User: The target is a DinB family protein: MNMYCQSAFHQLEIVIASISEMVGQLSEDDLKLRPTEGKYSIGELLEHIAVIPAADGAIIEERSKDEMEQFYESISLKKKEDILEKLFEHFSQLKFQFEHYTEEHLYTETTSWWGVSHTRFEWLLQIIAHMYHHRGQLHAMLVHTYKKDPEIMLFE

The starting minibinder is: SKEDYVRIMRNIFRSTGIPEDYINMVEEPIRKAEGFDDILKTLLIGISEALYYPGFEFQDDPR

This is the structural model for those sequences.
């Protein structure tokens, strides 16, 4: 893995660790809270977050829309423990995937089922950005729902 | 290749639905950053703070 990928996965580790710490502050009942009607509950957002590394890893390798729909239907994460376990498992799978790309493949473009093309490295940057975006959503939901700052380090 | 990273950054922001006005505001800090690690950290801070930008609305994730 080149040092650009190493730096990227370091930032992924940071976001995963901070998300895990936020989840540790929640009860199972907290997962049912839906701060905004028609948007994610806390539990739904956490399930989505836990799925991103696996889903995006598959999208990078050009899985079809139907294959992605089958993947999403195959996974349901309702408890804190299951969410955290799968988040780590899917992160480890994504890291393994990138450790095994050649330099040539890392900078070769792949195309998502909706027609967007990026190099595998650019897709990795998109995954990181996506995880940080949803961590921002999670943090904002906690502040609004509990009217308190979780008081954790979000950046190193 | 700093201009390449700025281009990549703008594409990432657009894919998350962040308003163009906000993207333009954070571009200069990214251009001033030194080295890849600093560019990456600056990008990630900008993404994390975008939700508090006035007028930002959550958009559906196409995935």

All structures and binding outcomes here are computed, and none has been measured in an experiment.

The first candidate is I8K. Binder I8, in helix 1, rests against target E122. Does I8K hurt binding?

Expert: Yes, it hurts predicted binding, so the starting design remains the baseline. The variant cannot be placed reliably on the target. Lysine might seem a good partner for glutamate, but this position probably needs a nonpolar side chain.

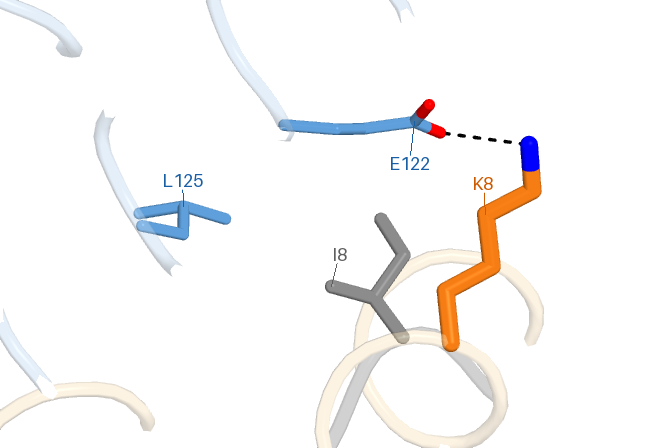
I8K beside target E122 and L125, with the old side chain gray, the new one orange and target residues blue. Throughout, dashed lines are the polar contacts of just the one model drawn; a bond that most other predictions lack is treated as absent in the text.

User: In binder helix 3, I45 touches target F155, and I47 touches target A129, Y132 and H133. Which binds more tightly, the I45K and I47V candidate or the baseline?

Expert: The candidate is predicted to, and it becomes the baseline. K45 still lies against target F155, V47 keeps target A129 and H133, and binder L44 now reaches A129 too. The smaller valine may let the helix settle closer, though neither replacement can be credited alone.

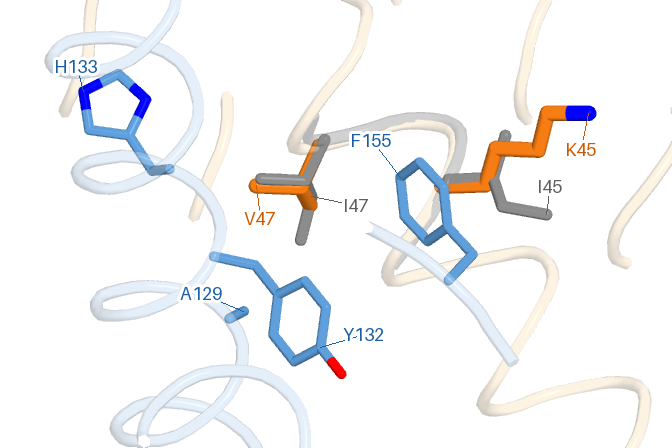
I47V and I45K with target A129, Y132, H133 and F155.

User: Binder L40 in helix 3 meets target A8 and Q11, while loop residue D60 meets target K39 and Y40. Do L40M and D60F make it bind better?

Expert: No, predicted binding is far worse, with no dependable pose. Methionine may fit less snugly than leucine, or phenylalanine may be a poor substitute for an acid beside the target's lysine.

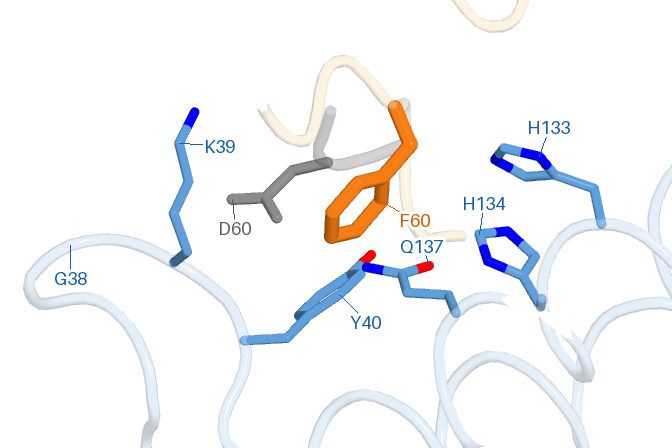
D60F laid onto the earlier design's pose, near target K39, Y40, H133 and Q137.

User: Binder T16, in helix 1, has no consistent contact with the target. Is binding preserved, improved or reduced following T16L?

Expert: It is greatly improved in the prediction, and T16L joins the baseline. L16 lies against target H130 and H133, and binder V47 picks up target Y132. Leucine's longer, nonpolar side chain probably spans a gap to the histidine rings that threonine leaves open.

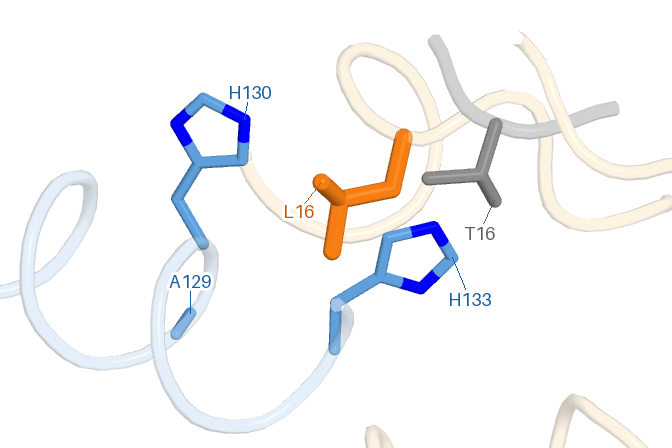
T16L with target A129, H130 and H133.

User: In binder helix 3, F36 contacts target Y4, S7 and F121, and V47 contacts target A129, Y132 and H133. What happens to affinity with F36L and V47L?

Expert: Predicted affinity falls sharply, and no trustworthy pose emerges. Losing an aromatic ring between two target aromatics could loosen the fit, and leucine could crowd position 47, but the two effects cannot be separated.

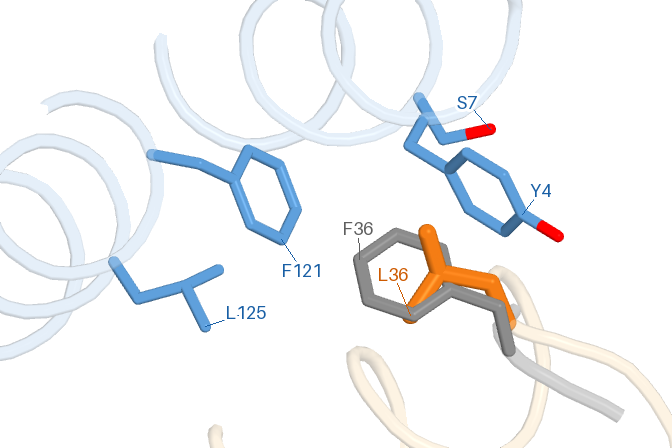
F36L with target Y4, S7, F121 and L125.

User: Binder L51 in helix 3 sits on target G136, and loop residue F58 on target H133 and Q137. Do L51Y and F58D hurt binding?

Expert: No, predicted binding is essentially unchanged, and the baseline stays. Y51 touches target H133, both new residues hydrogen-bond to target Q137, and D58 makes a backbone hydrogen bond with target K39. More hydrogen bonds appear nearby, while binder V47 loses target Y132. The polar gains may only offset the lost nonpolar packing.

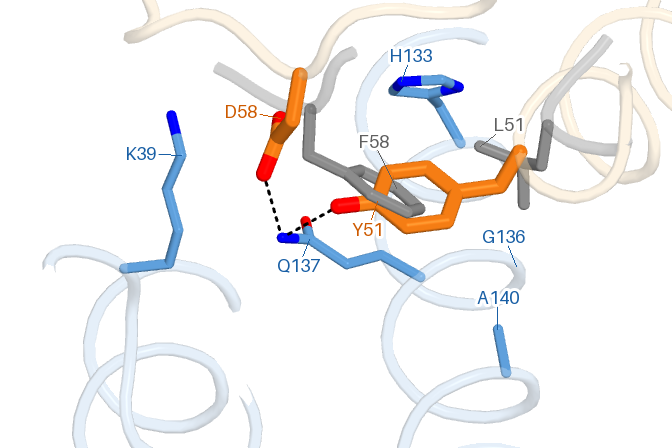
L51Y and F58D with target K39, H133, G136 and Q137.

User: Binder L40 touches target A8 and Q11, and the terminal R63 touches target I59 and W114. Compare the L40P and R63L candidate with the baseline: which binds more tightly?

Expert: The baseline does, by a wide predicted margin. The candidate's placement is uncertain. Proline lacks the backbone hydrogen-bond donor a helix needs and plausibly distorts helix 3, although R63L may contribute too.

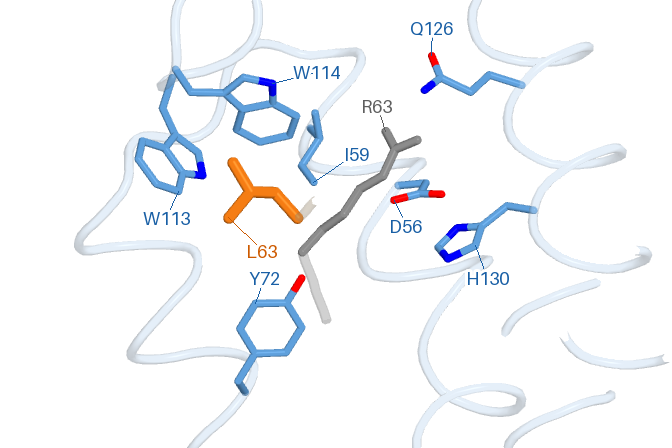
R63L with target D56, I59, W114 and H130.

User: Binder V47 nestles against target A129, Y132 and H133. Does V47N improve binding?

Expert: No, it is predicted to bind far worse. N47 hydrogen-bonds to the backbone of target A129, but valine's packing disappears. Binder I12 and L44 also lose A129, and binder K45 loses target F155. One hydrogen bond probably cannot repay the cost of burying a polar amide here.

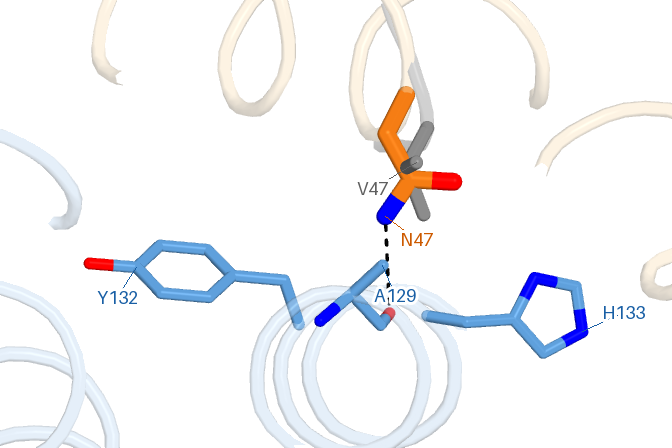
V47N with target A129, Y132 and H133.

User: Binder L16 lies on target H130 and H133, while loop residue P62 has no stable target partner. Is binding preserved, improved or reduced following L16P and P62V?

Expert: Modelled binding is much reduced. P16 keeps only target H133, and V62 just grazes target Y72. Binder F58 gains target A140, but binder R63 loses target I59. Proline's shorter reach and strain on helix 1 are likely causes, though its effect is not isolated.

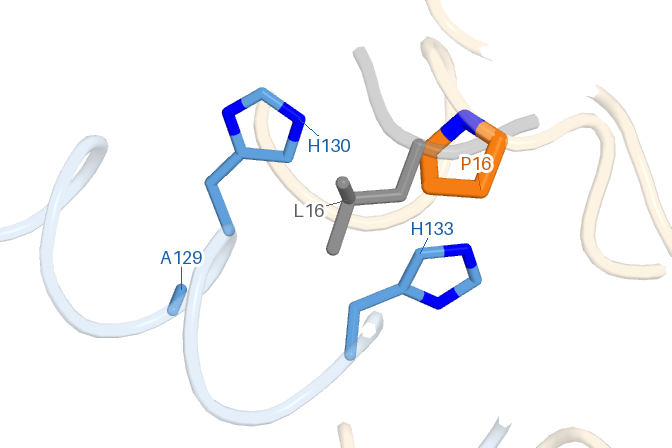
L16P with target A129, H130 and H133.

User: Binder L44, in helix 3, is surrounded by target Q11, I128, A129 and Y132. What happens to affinity when L44F is introduced?

Expert: Predicted affinity holds steady, and the baseline keeps leucine. F44 has the same partners, and binder L40 adds target S7. The site seems to accept a larger hydrophobic residue without rewarding it.

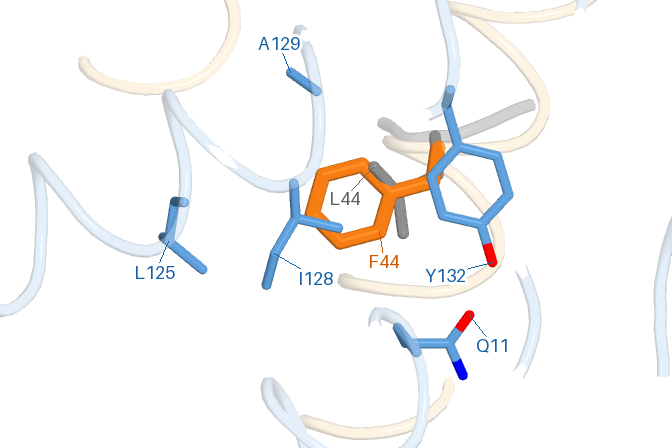
L44F with target Q11, I128, A129 and Y132.

User: In the binder's tail, D60 touches target Y40, and P62 makes no lasting contact. Do D60V and P62Y hurt binding?

Expert: No, computed binding is about the same, and neither is carried forward. V60 touches target K39, Y40 and Q137, while Y62 hydrogen-bonds to target H133 and leans on H134. Binder V47, F58 and R63 each lose a contact, so the gains and losses may cancel.

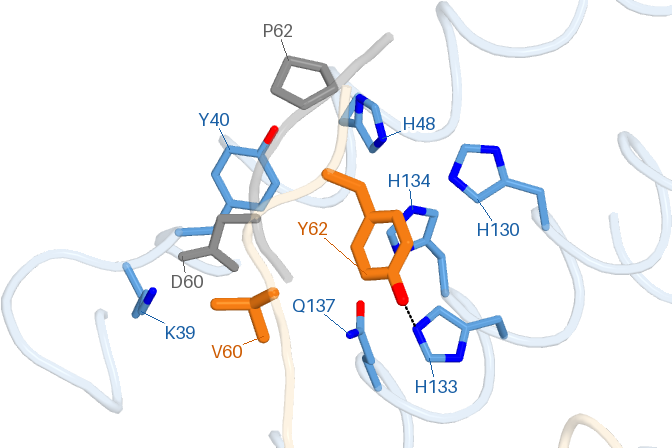
D60V and P62Y with target K39, Y40, H133, H134 and Q137.

User: Binder D4 in helix 1 has no regular target contact, and S48 in helix 3 touches target F155. Which binds more tightly, the D4E and S48T candidate or the baseline?

Expert: The candidate does in the prediction, and both replacements enter the baseline. T48 stays against target F155, where its extra methyl may improve the fit. E4 comes close to the similarly charged target E122, which should be unfavorable, so the contacts do not clearly explain the gain.

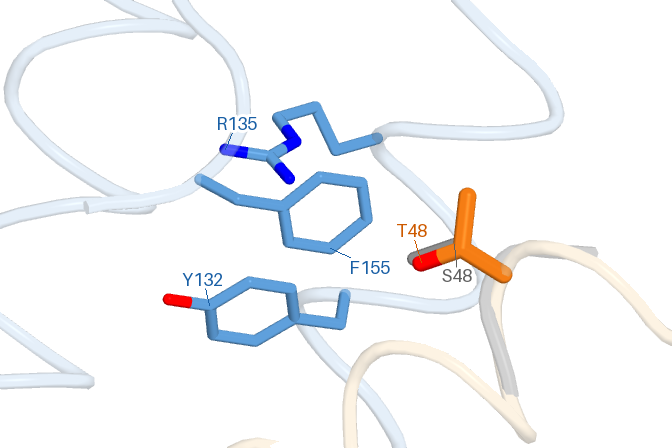
S48T with target Y132, R135 and F155.

User: Binder I12, in helix 1, presses against target L125, Q126 and A129. Does I12L make it bind better?

Expert: No, predicted binding is far weaker. L12 retains target Q126 and A129 but loses L125. The two side chains are the same size, so isoleucine's branching near the backbone probably matters to the fit.

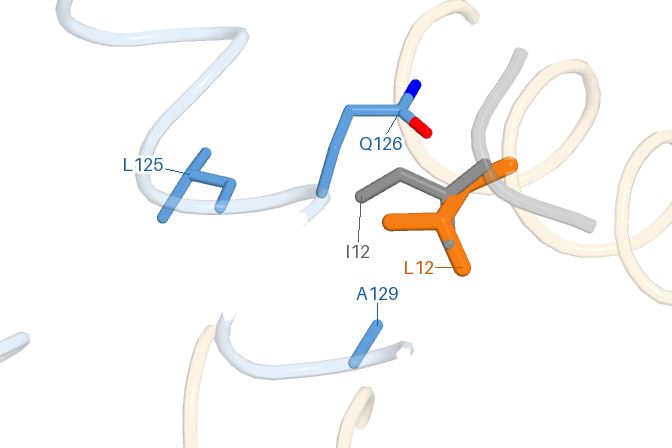
I12L with target L125, Q126 and A129.

User: Binder S15 in helix 1 brushes target Q126, and F36 lies among target Y4, S7 and F121. Is binding preserved, improved or reduced following S15T and F36Y?

Expert: It is predicted to be reduced. T15 still only brushes target Q126, and Y36 keeps the ring's partners while hydrogen-bonding to the backbone of target Y4. Farther away, binder D60 loses its salt bridge to target K39, and binder D61 its hydrogen bond to target H134. The added hydroxyl may shift the binder, but either replacement could be responsible.

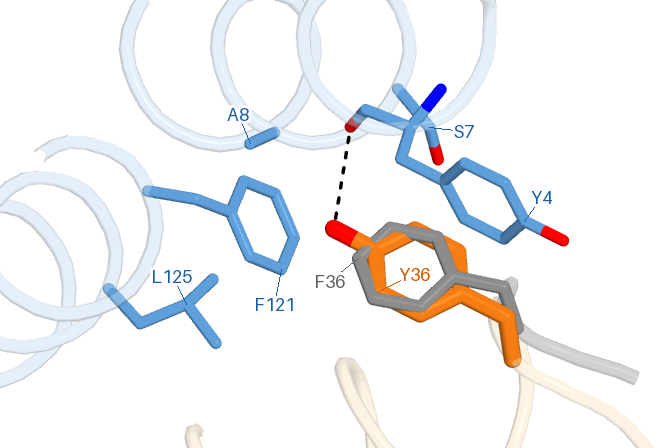
F36Y with target Y4, S7, A8 and F121.

User: Binder F36 contacts target Y4, S7 and F121, and T48 contacts target F155. What happens to affinity with F36D and T48V?

Expert: Expected affinity drops steeply, and the binder has no reliable placement. Valine is close to threonine in shape, so a small acid in an aromatic patch is the likelier cause, although neither is tested alone.

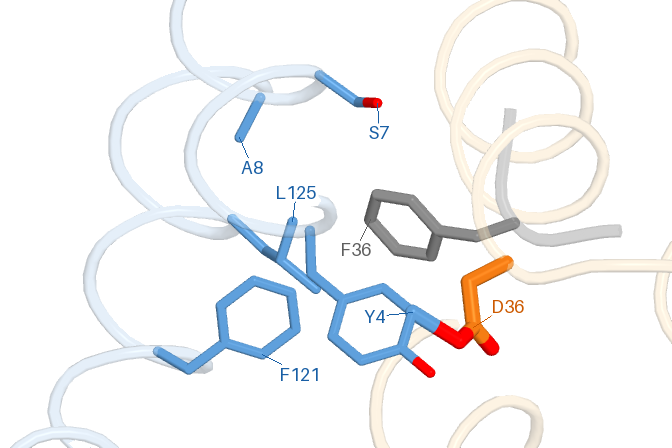
F36D with target Y4, S7, F121 and L125.

User: Binder N11, in helix 1, hydrogen-bonds to target E122. Does N11T hurt binding?

Expert: No, predicted binding is essentially unchanged, and N11 stays. T11 only skims target H118, E122 and Q126, and binder D60 and D61 lose some polar contacts. These bonds appear to contribute little.

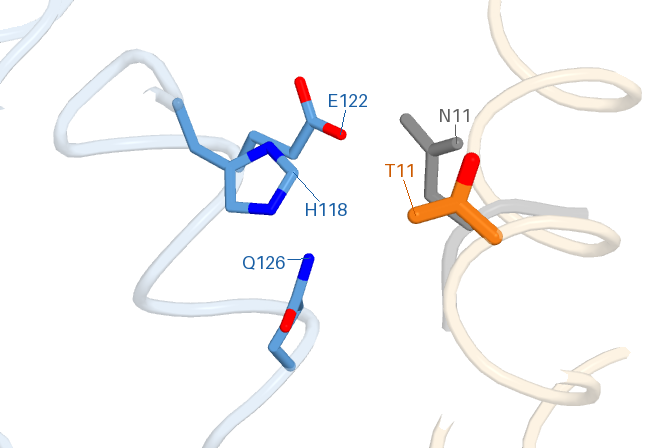
N11T with target H118, E122 and Q126.

User: Binder I12 touches target L125, Q126 and A129, and L51 touches target G136. Compare the I12S and L51H candidate with the baseline: which binds more tightly?

Expert: The baseline is predicted to bind far more tightly. S12 hardly reaches target Q126 and A129, and binder L40 and L44 each lose a contact, although H51 forms hydrogen bonds with target H133 and Q137. Given the I12L result, losing isoleucine probably outweighs those bonds.

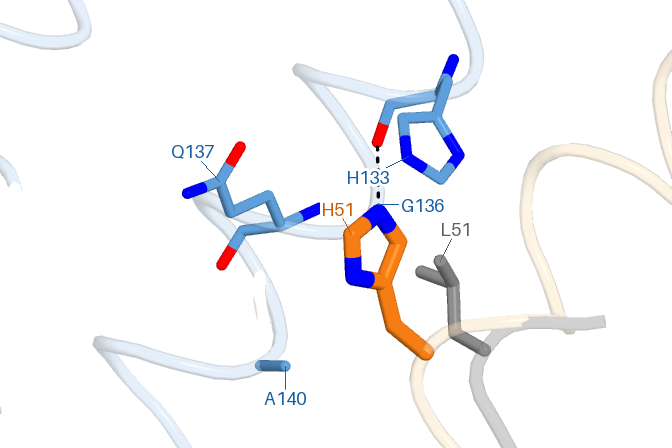
L51H with target H133, G136, Q137 and A140.

User: Binder R63 forms a salt bridge with target D56 and lies against target I59 and W114. Does R63N improve binding?

Expert: No, predicted binding stays about the same, and the baseline is unchanged. N63 keeps only target W114. A salt bridge at a presumably mobile chain end may be worth little.

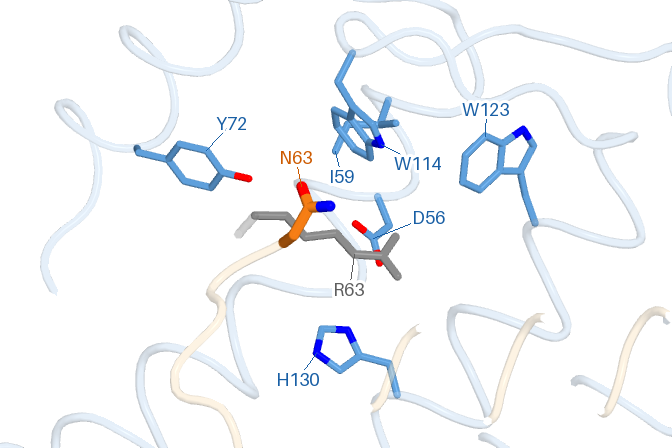
R63N with target D56, I59 and W114.

User: Which design ranks best overall, and what does this target want from a binder?

Expert: The best carries D4E, T16L, I45K, I47V and S48T. Its interface is confidently modelled, and its predicted binding is far better than the starting design's. Its sequence is: SKEEYVRIMRNIFRSLGIPEDYINMVEEPIRKAEGFDDILKTLLKGVTEALYYPGFEFQDDPR

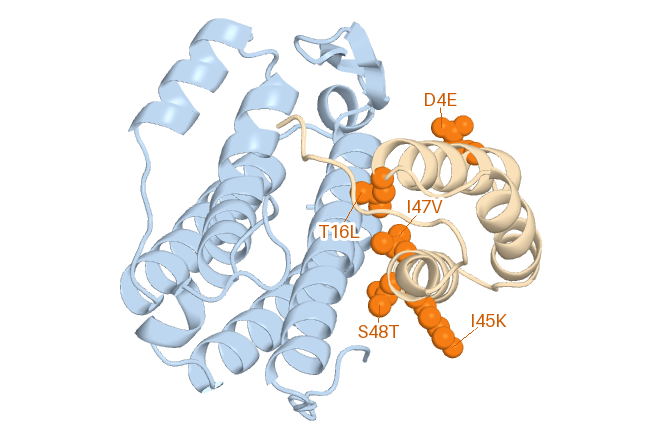
The final complex, with the target pale blue, the binder pale orange and side chains that differ from the start as orange spheres.

The predictions favor closely fitted nonpolar side chains on binder helices 1 and 3. Helix 1 is best served by I8 against target E122 and L125, I12 against target L125, Q126 and A129, and L16 reaching target H133. Helix 3 supplies F36 beside target Y4 and F121, L40 at target A8 and Q11, leucine or phenylalanine at 44, and a compact V47 against target A129, Y132 and H133. Binder K45 and T48 cover target F155, though their individual benefits are unresolved.

The predictions disfavor lysine at binder position 8, even leucine at 12, and asparagine at 47. Paired replacements also argue against helical prolines and against changing F36. Binder positions 11, 51 and much of the tail appear more tolerant, but extra hydrogen bonds there bring no predicted gain, so the fit of the hydrophobic core comes first.